# Designing a nanobody against UPF0122 protein DEA47_01405

Target, UPF0122 protein DEA47_01405 from Clostridia: MLVLEKTDRINILFDIYGCLLTERQRELIMMYYFEDLSLAEIAEELGISRQAVFFGLKRSEELLEKYESSLGLLKKLNNYEEQINRVIDLLKDYRATGEEDKLNSAIVSLEKISNYWQFIN

Starting nanobody: EVQLVESGGGLVQPGGSLRLSCAASGGIFGGYLMGWFRQAPGKEREFVAAINRSGKATAYADSVKGRFTISADNSKNTAYLQMNSLKPEDTAVYYCAKIMFPKTGDWGQGTLVTVSS

Here is the predicted structure of the unmutated complex.
């Protein structure tokens, strides 16, 4: 299991939930996490205090986590990714060994993923 | 092309209730979430509530949590926002939108809600 750094997690959550943030909140996240500006540089660019930048960023991060806690879209995507990777492993095992149970297990897993498709674009 | 039509706005006294509707002509969920946003005079448009395609997961802005309830009826291609315990601060034009990963889709024309004594 990989442990994601906070930066990686915020980038993913922003891709999913960024449209739920205000324009200023998106601005702060973009400058800090995507453009790698320091708090001081952001403060200078926006004409506000470093404290205002800090609290604005913290609020924006909290909202992204709140929306994930309520909506669970990243968790669902990670679950589908895990299931797809398991299918890939079963198919690699089948290719290497010819064991029919590996192929059958992969088909069953894919059928389950297909049945839940309507919740993921 | 999908069109969104909001309705149900009006004038209501503080403490009152309104129910907003959002009818979608091309299907209720062409995207990830269905959402309500609002814009008061002189302010940015802000998030109010969202509901997923199944109707089982919802999210609310802190300012409306416990007072507003979002729901959907897929058979009628309609999303709803039940607004209870209305305050003057809730005065705004309310918009519905499809929230499509990674962006918001089409917007409706908006429906005005005025909370005033």
């Amino acid at each position: 299991m990989l442990v994601l750094e906070k930066t990686d997690r915020i980038n993913i959550l922003f891709d999913i939930y960024g449209c739920l943030l205000t324009e200023r909140q998106r601005e702060l996240i973009m400058m800090y996490y995507f453009e790698d500006l320091s708090l001081a540089e952001i403060a200078e660019e926006l004409g506000i205090s470093r404290q205002a930048v800090f609290f604005g960023l913290k609020r924006s991060e909290e909202l992204l986590e709140k929306y994930e806690s309520s909506l669970g879209l990243l968790k669902k995507l990670n679950n589908y990714e895990e299931q797809i990777n398991r299918v890939i492993d079963l198919l690699k095992d089948y290719r290497a060994t010819g064991e029919e149970d590996k192929l059958n297990s992969a088909i069953v897993s894919l059928e389950k993923i297909s049945n839940y498709w309507q919740f993921i674009n | 092309e999908v069109q969104l039509v909001e309705s149900g706005g009006g004038l209501v006294q503080p403490g009152g209730s309104l129910r907003l509707s959002c009818a979608a002509s091309g299907g209720i969920f062409g995207g990830y979430l269905m959402g309500w946003f609002r814009q008061a005079p002189g302010k940015e448009r802000e998030f109010v509530a969202a509901i997923n395609r199944s109707g089982k997961a919802t999210a609310y802005a802190d300012s409306v949590k416990g007072r507003f309830t979002i729901s959907a009826d897929n058979s009628k291609n309609t999303a709803y926002l039940q607004m209870n315990s209305l305050k003057p601060e809730d005065t705004a034009v309310y918009y519905c939108a499809k929230i499509m990963f990674p962006k918001t889709g089409d917007w409706g024309q908006g429906t005005l809600v005025t909370v005033s004594s």

Every structure and effect on binding described here comes from computation, not experiment.

## The binder's loops around target Leu71

The first variant changes binder Gly31 to Leu, Arg53 to Ala and Ala57 to Asn. Gly31 and Arg53 graze the target's C-terminus, and Ala57 rests on target Leu71. Are these edits likely to make the binder stickier?

Result: No, likely unchanged, so the starting design remains the parent. Leu31 reaches target Lys76, Leu77 and Tyr80, and Ala53 meets target Ile120, but the binder shifts and loses a hydrogen bond to target Lys66, perhaps cancelling the gains.

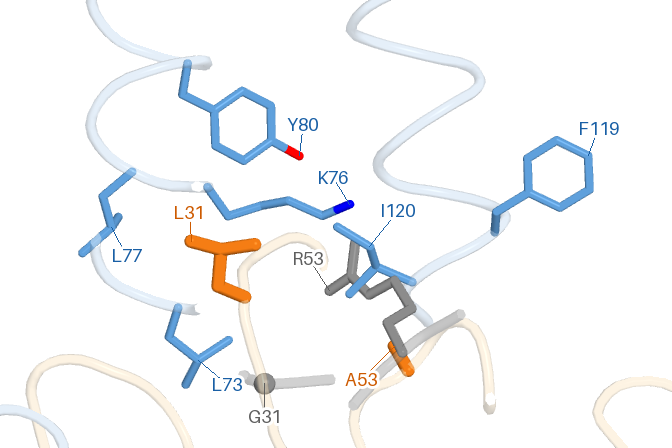
Gly31 to Leu and Arg53 to Ala overlaid near target Tyr80 and Ile120, with old side chains gray, new ones orange and target residues blue. The close-ups each come from a single predicted structure, whose polar contacts are dashed; a bond that most other predictions lack is treated as absent in the text.

Binder Ser54 brushes target Phe119, and Ala59 lies against target Leu71. Does a variant with Ser54 to Ile and Ala59 to Ser lose predicted affinity?

Result: Yes, predicted affinity is lost. Ile54 contacts target Lys76, Tyr116, Phe119 and Ile120, and Ser59 hydrogen-bonds to target Ser70. However, binder Ala57 leaves target Leu71, suggesting a poorer overall fit.

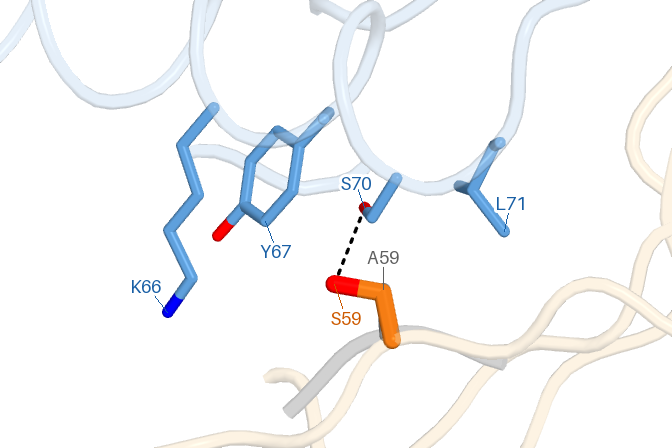
Ala59 to Ser beside target Ser70 and Leu71.

Binder Thr58 skims target Ser70 and Leu71, and Thr104 skims target Cys19. True or false: Thr58 to Asp with Thr104 to Asp strengthens predicted binding.

Result: False; predicted binding weakens. The aspartates form salt bridges with target Lys76 and Arg26, but binder Phe47 comes off target Leu20. The charge pairs may not repay that lost hydrophobic contact.

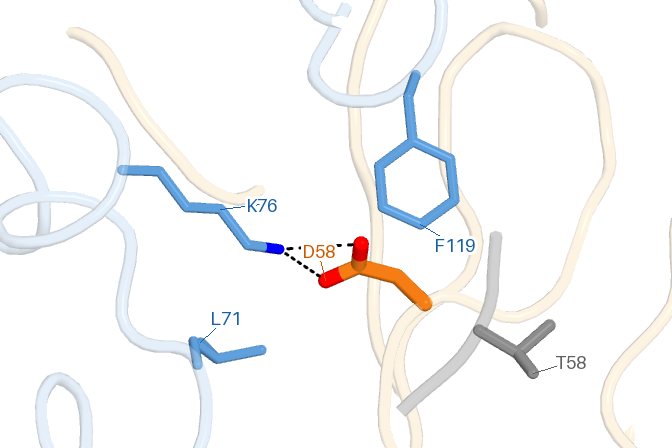
Thr58 to Asp overlaid near target Lys76 and Phe119.

Binder Leu33 contacts target Leu71 and Leu73, Phe101 covers target Asp15 and Ile16, and Thr104 grazes target Cys19. Is a variant with Leu33 to Tyr, Phe101 to Tyr and Thr104 to Phe predicted to bind better?

Result: No, predicted worse. Tyr101 keeps the old contacts and Phe104 meets target Cys19, but Tyr33 lacks the contact with target Leu73. The added bulk may explain the shifted pose.

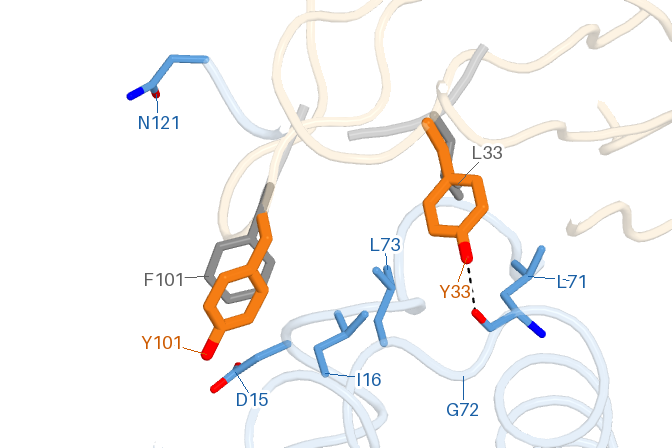
Phe101 to Tyr and Leu33 to Tyr near target Ile16, Leu71 and Leu73.

## CDR1, CDR2 and the target's C-terminus

Binder Gly31, Tyr32 and Arg53 lightly touch the target's last few residues. Are Gly31 to Ser, Tyr32 to Arg and Arg53 to Ile likely to make the binder stickier?

Result: No, likely unchanged. Ser31 and Arg32 hydrogen-bond to target Asn121, while Ile53 finds no lasting partner. A chain end may be too mobile to reward such bonds.

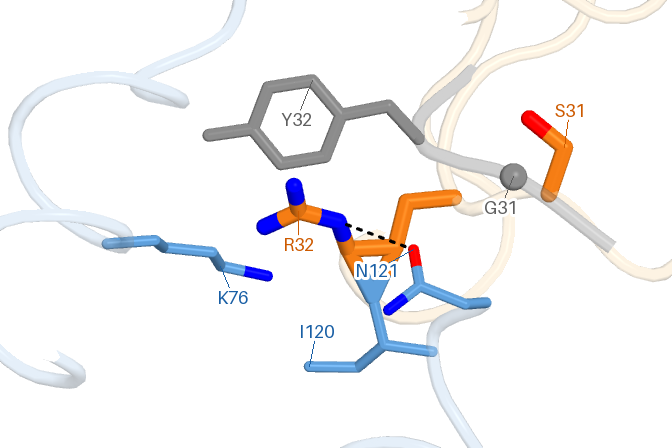
Tyr32 to Arg and Gly31 to Ser overlaid near target Ile120 and Asn121.

Binder Gly31 and Tyr32 graze target Asn121 and Ile120 respectively, and Asn52 has no stable contact. Does a variant with Gly31 to Arg, Tyr32 to Asp and Asn52 to Val lose predicted affinity?

Result: No, it gains predicted affinity and becomes the parent. Asp32 forms a salt bridge with target Lys76, Val52 settles on target Leu71, and Arg31 stays peripheral. Adding complementary charge and hydrophobic contact without moving the binder probably helps, though no edit is isolated.

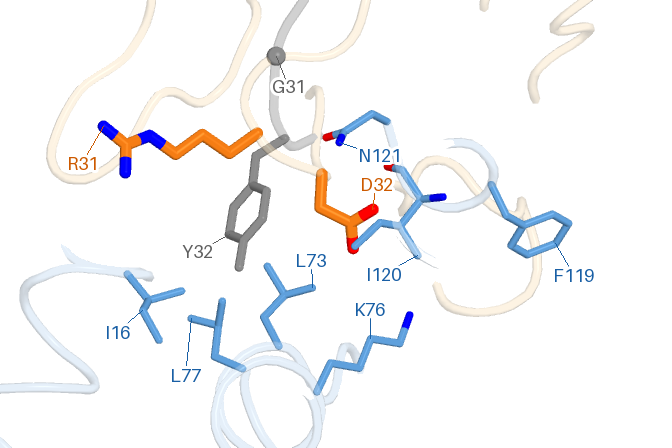
Tyr32 to Asp and Gly31 to Arg near target Leu73, Lys76 and Ile120.

Binder Val52 and Ala57 now share target Leu71, and Arg53 hydrogen-bonds to the backbone of target Ile120 and Asn121. True or false: Val52 to Asn, Arg53 to Trp and Ala57 to Tyr strengthen predicted binding.

Result: False; predicted binding gets far weaker. Tyr57 hydrogen-bonds to target Leu71's backbone, but Asn52 sits on target Phe119, and binder Asp32 loses its salt bridge. The large rings may displace the loop.

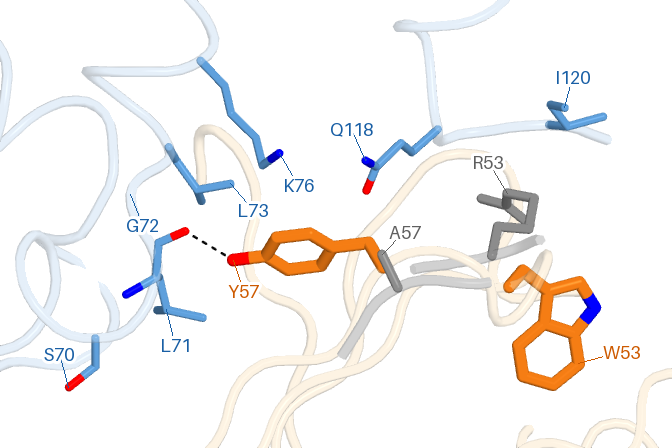
Ala57 to Tyr and Arg53 to Trp overlaid near target Leu71, Lys76 and Ile120.

Binder Arg31 brushes target Ile120 and Asn121, which Arg53 holds. Is a variant with Arg31 to Leu and Arg53 to Trp predicted to bind better?

Result: No, predicted comparable, and the parent stays. Trp53 disengages and binder Asp32 loses its salt bridge, but Leu31 lies against target Lys76 and Tyr80, possibly compensating.

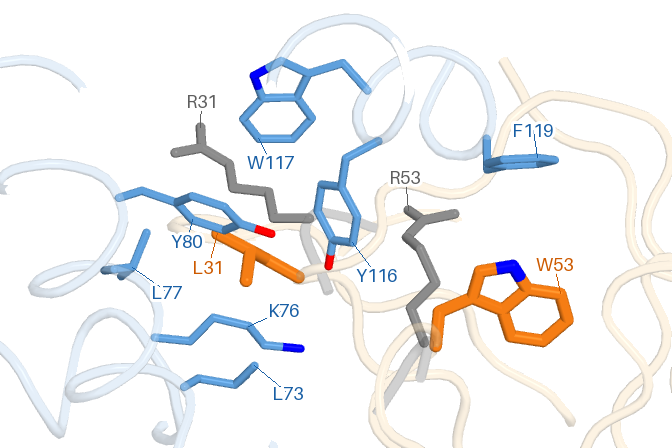
Arg31 to Leu and Arg53 to Trp overlaid near target Lys76 and Tyr80.

Binder Arg53 holds the target's C-terminus, while Lys103 grazes target Cys19. Are Arg53 to Gln and Lys103 to Met likely to make the binder stickier?

Result: No, likely less sticky. Neither new residue engages the target. Other variants tolerate losing Arg53, so contacts lost elsewhere, with target Lys66 and Cys19, may matter more.

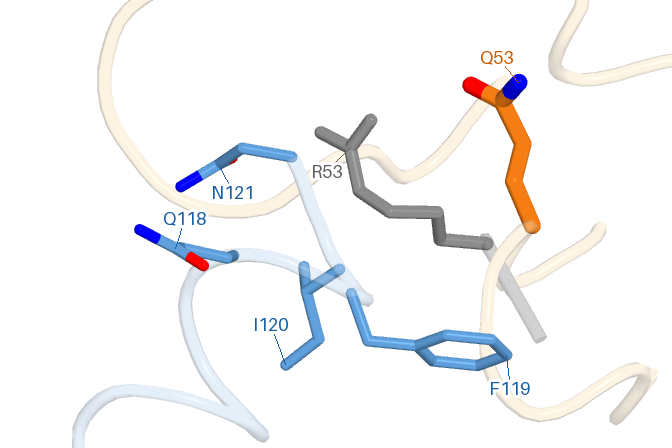
Arg53 to Gln near target Ile120 and Asn121.

## CDR2 and CDR3 against the target's helices

Binder Ser54 touches target Phe119, while Ala57 and Ala59 rest on target Leu71. Does a variant with Ser54 to Gly, Ala57 to Pro and Ala59 to Ser lose predicted affinity?

Result: Yes, predicted affinity falls sharply. Ser59 again bonds to target Ser70, but Gly54 leaves target Phe119 and binder Asp32's salt bridge breaks. Glycine and proline may distort CDR2.

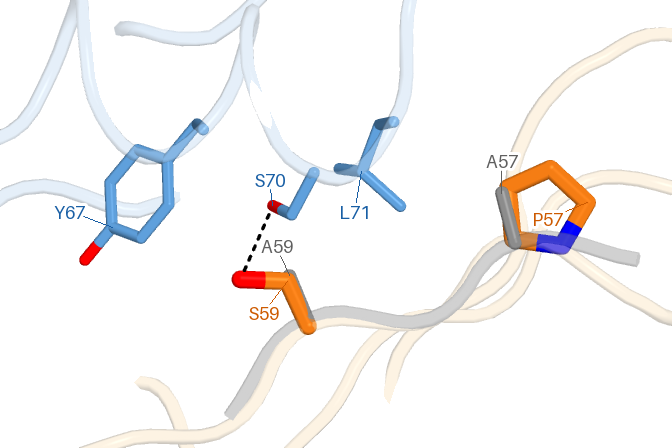
Ala59 to Ser and Ala57 to Pro beside target Ser70 and Leu71.

Binder Ala59 contacts target Leu71, Ile99 target Cys19, and Phe101 target Ile16 and Leu73. True or false: Ala59 to Leu, Ile99 to Trp and Phe101 to Val strengthen predicted binding.

Result: False; predicted binding gets much weaker. The new residues add contacts with target Tyr67, Leu20 and Leu77 respectively, but binder Phe47 loses target Tyr67. Bulk at 59 and 99 may wedge the framework away.

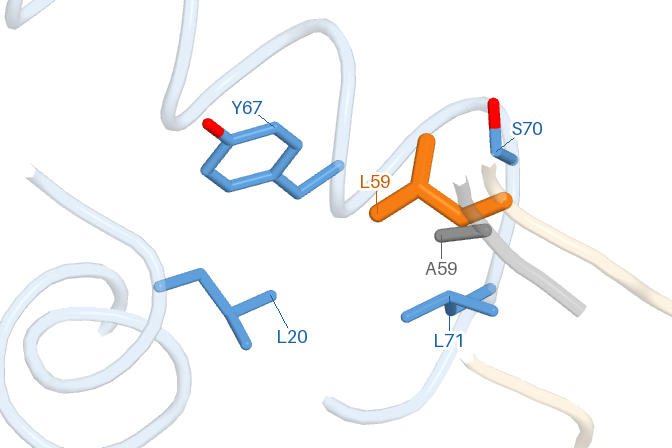
Ala59 to Leu beside target Tyr67 and Leu71.

Binder Thr58 skims target Ser70 and Leu71, and Ala59 sits on that leucine. Is a variant with Thr58 to Ile and Ala59 to Gly predicted to bind better?

Result: No, predicted far worse. No reliable pose emerges, so contacts cannot explain why. Glycine removes a packing methyl group and might loosen the strand.

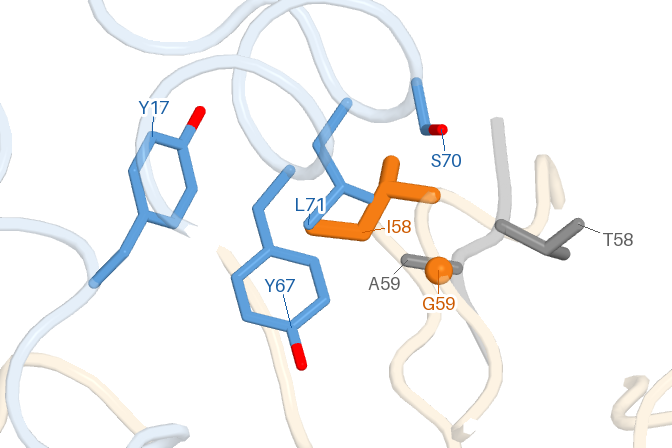
Thr58 to Ile and Ala59 to Gly laid onto the parent's pose near target Tyr67 and Leu71.

Binder Arg53 holds the target's C-terminus, Thr58 grazes target Leu71, and Phe101 spans target Ile16 and Leu73. Are Arg53 to Glu, Thr58 to Leu and Phe101 to Ile likely to make the binder stickier?

Result: No, likely far less sticky. The pose is too uncertain to interpret, though Glu53 might repel the target's terminal carboxylate.

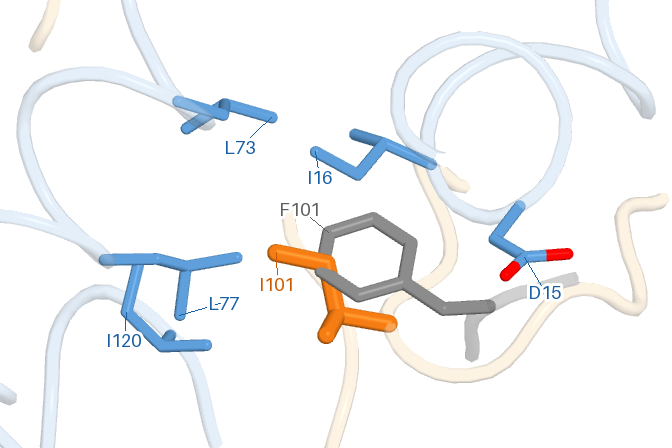
Phe101 to Ile near target Ile16 and Leu73.

Binder Gly55 has no lasting contact, and Pro102 leans on target Asp15. Does a variant with Gly55 to Ser and Pro102 to Gly lose predicted affinity?

Result: No, it gains predicted affinity and becomes the parent. Gly102 makes backbone-to-backbone hydrogen bonds with target Asp15, Ile16 and Cys19, and binder Asp32 gains a bond to target Tyr116. Glycine offers flexibility and an amide hydrogen that proline lacks, a plausible cause, although Ser55, still without a partner, could help indirectly.

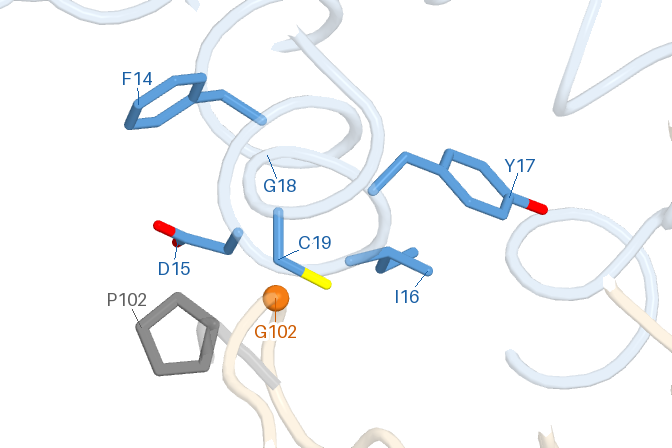
Pro102 to Gly beside target Asp15, Ile16 and Cys19.

Binder Ser54 now hydrogen-bonds to target Lys76 and touches target Phe119, Ser55 is free, and Phe101 grazes target Asp15 and Ile16. True or false: Ser54 to Gly, Ser55 to Leu and Phe101 to Tyr strengthen predicted binding.

Result: False; predicted binding weakens. Leu55 meets target Lys76, but Gly54 disengages and binder Asp32 loses target Lys76 and Tyr116. The new packing seems a poor substitute for that polar network.

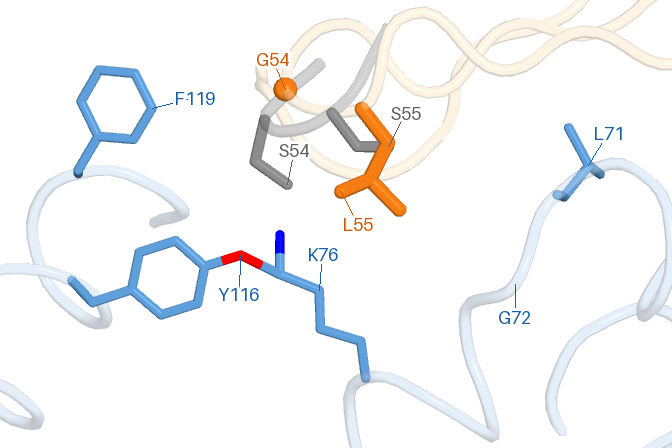
Ser54 to Gly and Ser55 to Leu near target Lys76, Tyr116 and Phe119.

Binder Ser54 bonds to target Lys76, and Gly102 to the target's backbone. Is a variant with Ser54 to Thr and Gly102 to Lys predicted to bind better?

Result: No, predicted worse. Thr54 keeps only target Phe119, and Lys102 only target Asp15. Larger side chains may spoil the hydrogen-bond geometry at either site.

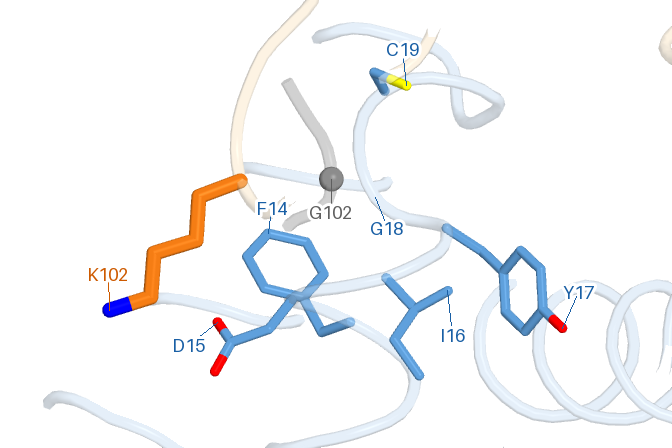
Gly102 to Lys beside target Asp15, Ile16 and Cys19.

Binder Phe29 has no stable contact, Asp32 engages target Lys76, Tyr116 and Ile120, and Ser54 engages target Lys76 and Phe119. Are Phe29 to Ser, Asp32 to Ala and Ser54 to Gly likely to make the binder stickier?

Result: No, likely less sticky. Ser29 merely brushes the target's C-terminus, while Ala32 and Gly54 lose contact. Depriving target Lys76 of both partners is the probable cost.

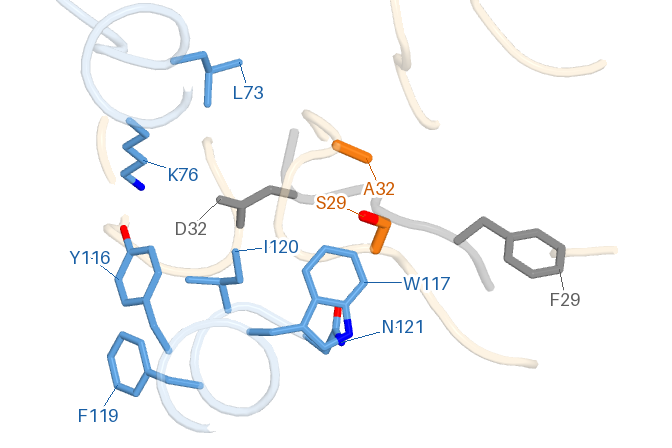
Asp32 to Ala and Phe29 to Ser near target Lys76, Tyr116 and Ile120.

## The whole interface

The best design, predicted to bind far better than the start, carries Gly31 to Arg, Tyr32 to Asp, Asn52 to Val, Gly55 to Ser and Pro102 to Gly.

Final nanobody: EVQLVESGGGLVQPGGSLRLSCAASGGIFGRDLMGWFRQAPGKEREFVAAIVRSSKATAYADSVKGRFTISADNSKNTAYLQMNSLKPEDTAVYYCAKIMFGKTGDWGQGTLVTVSS

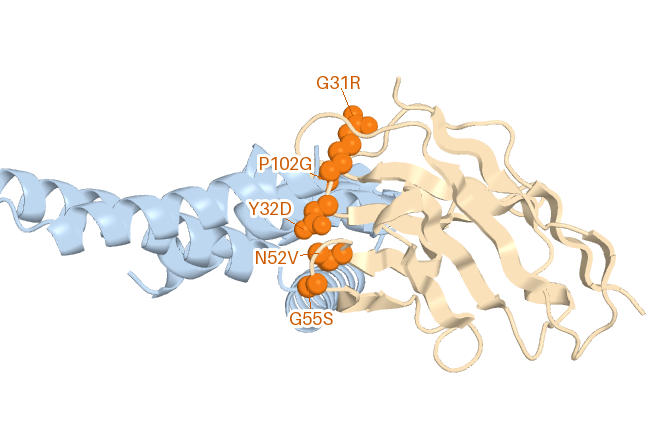
The final complex, with the target pale blue, the binder pale orange and changed side chains as orange spheres.

Because edits come in groups, preferences at single positions are inferences. The predictions favor modest hydrophobic side chains, binder Leu33, Val52, Ala57 and Ala59, over target Leu71 and Leu73. They favor an acid at binder position 32 for target Lys76 and Tyr116, serine at 54 for the same lysine, and glycine at 102 for the target's backbone. In the framework, binder Phe47 covers target Leu20 and Tyr67, and binder Asp62 pairs with target Arg59 and Lys66, though neither is varied.

Every variant replacing binder Ser54, Thr58, Ala59 or Phe101 is predicted to bind worse. The predictions also discourage extra bulk or charge pairs that come at the expense of existing packing.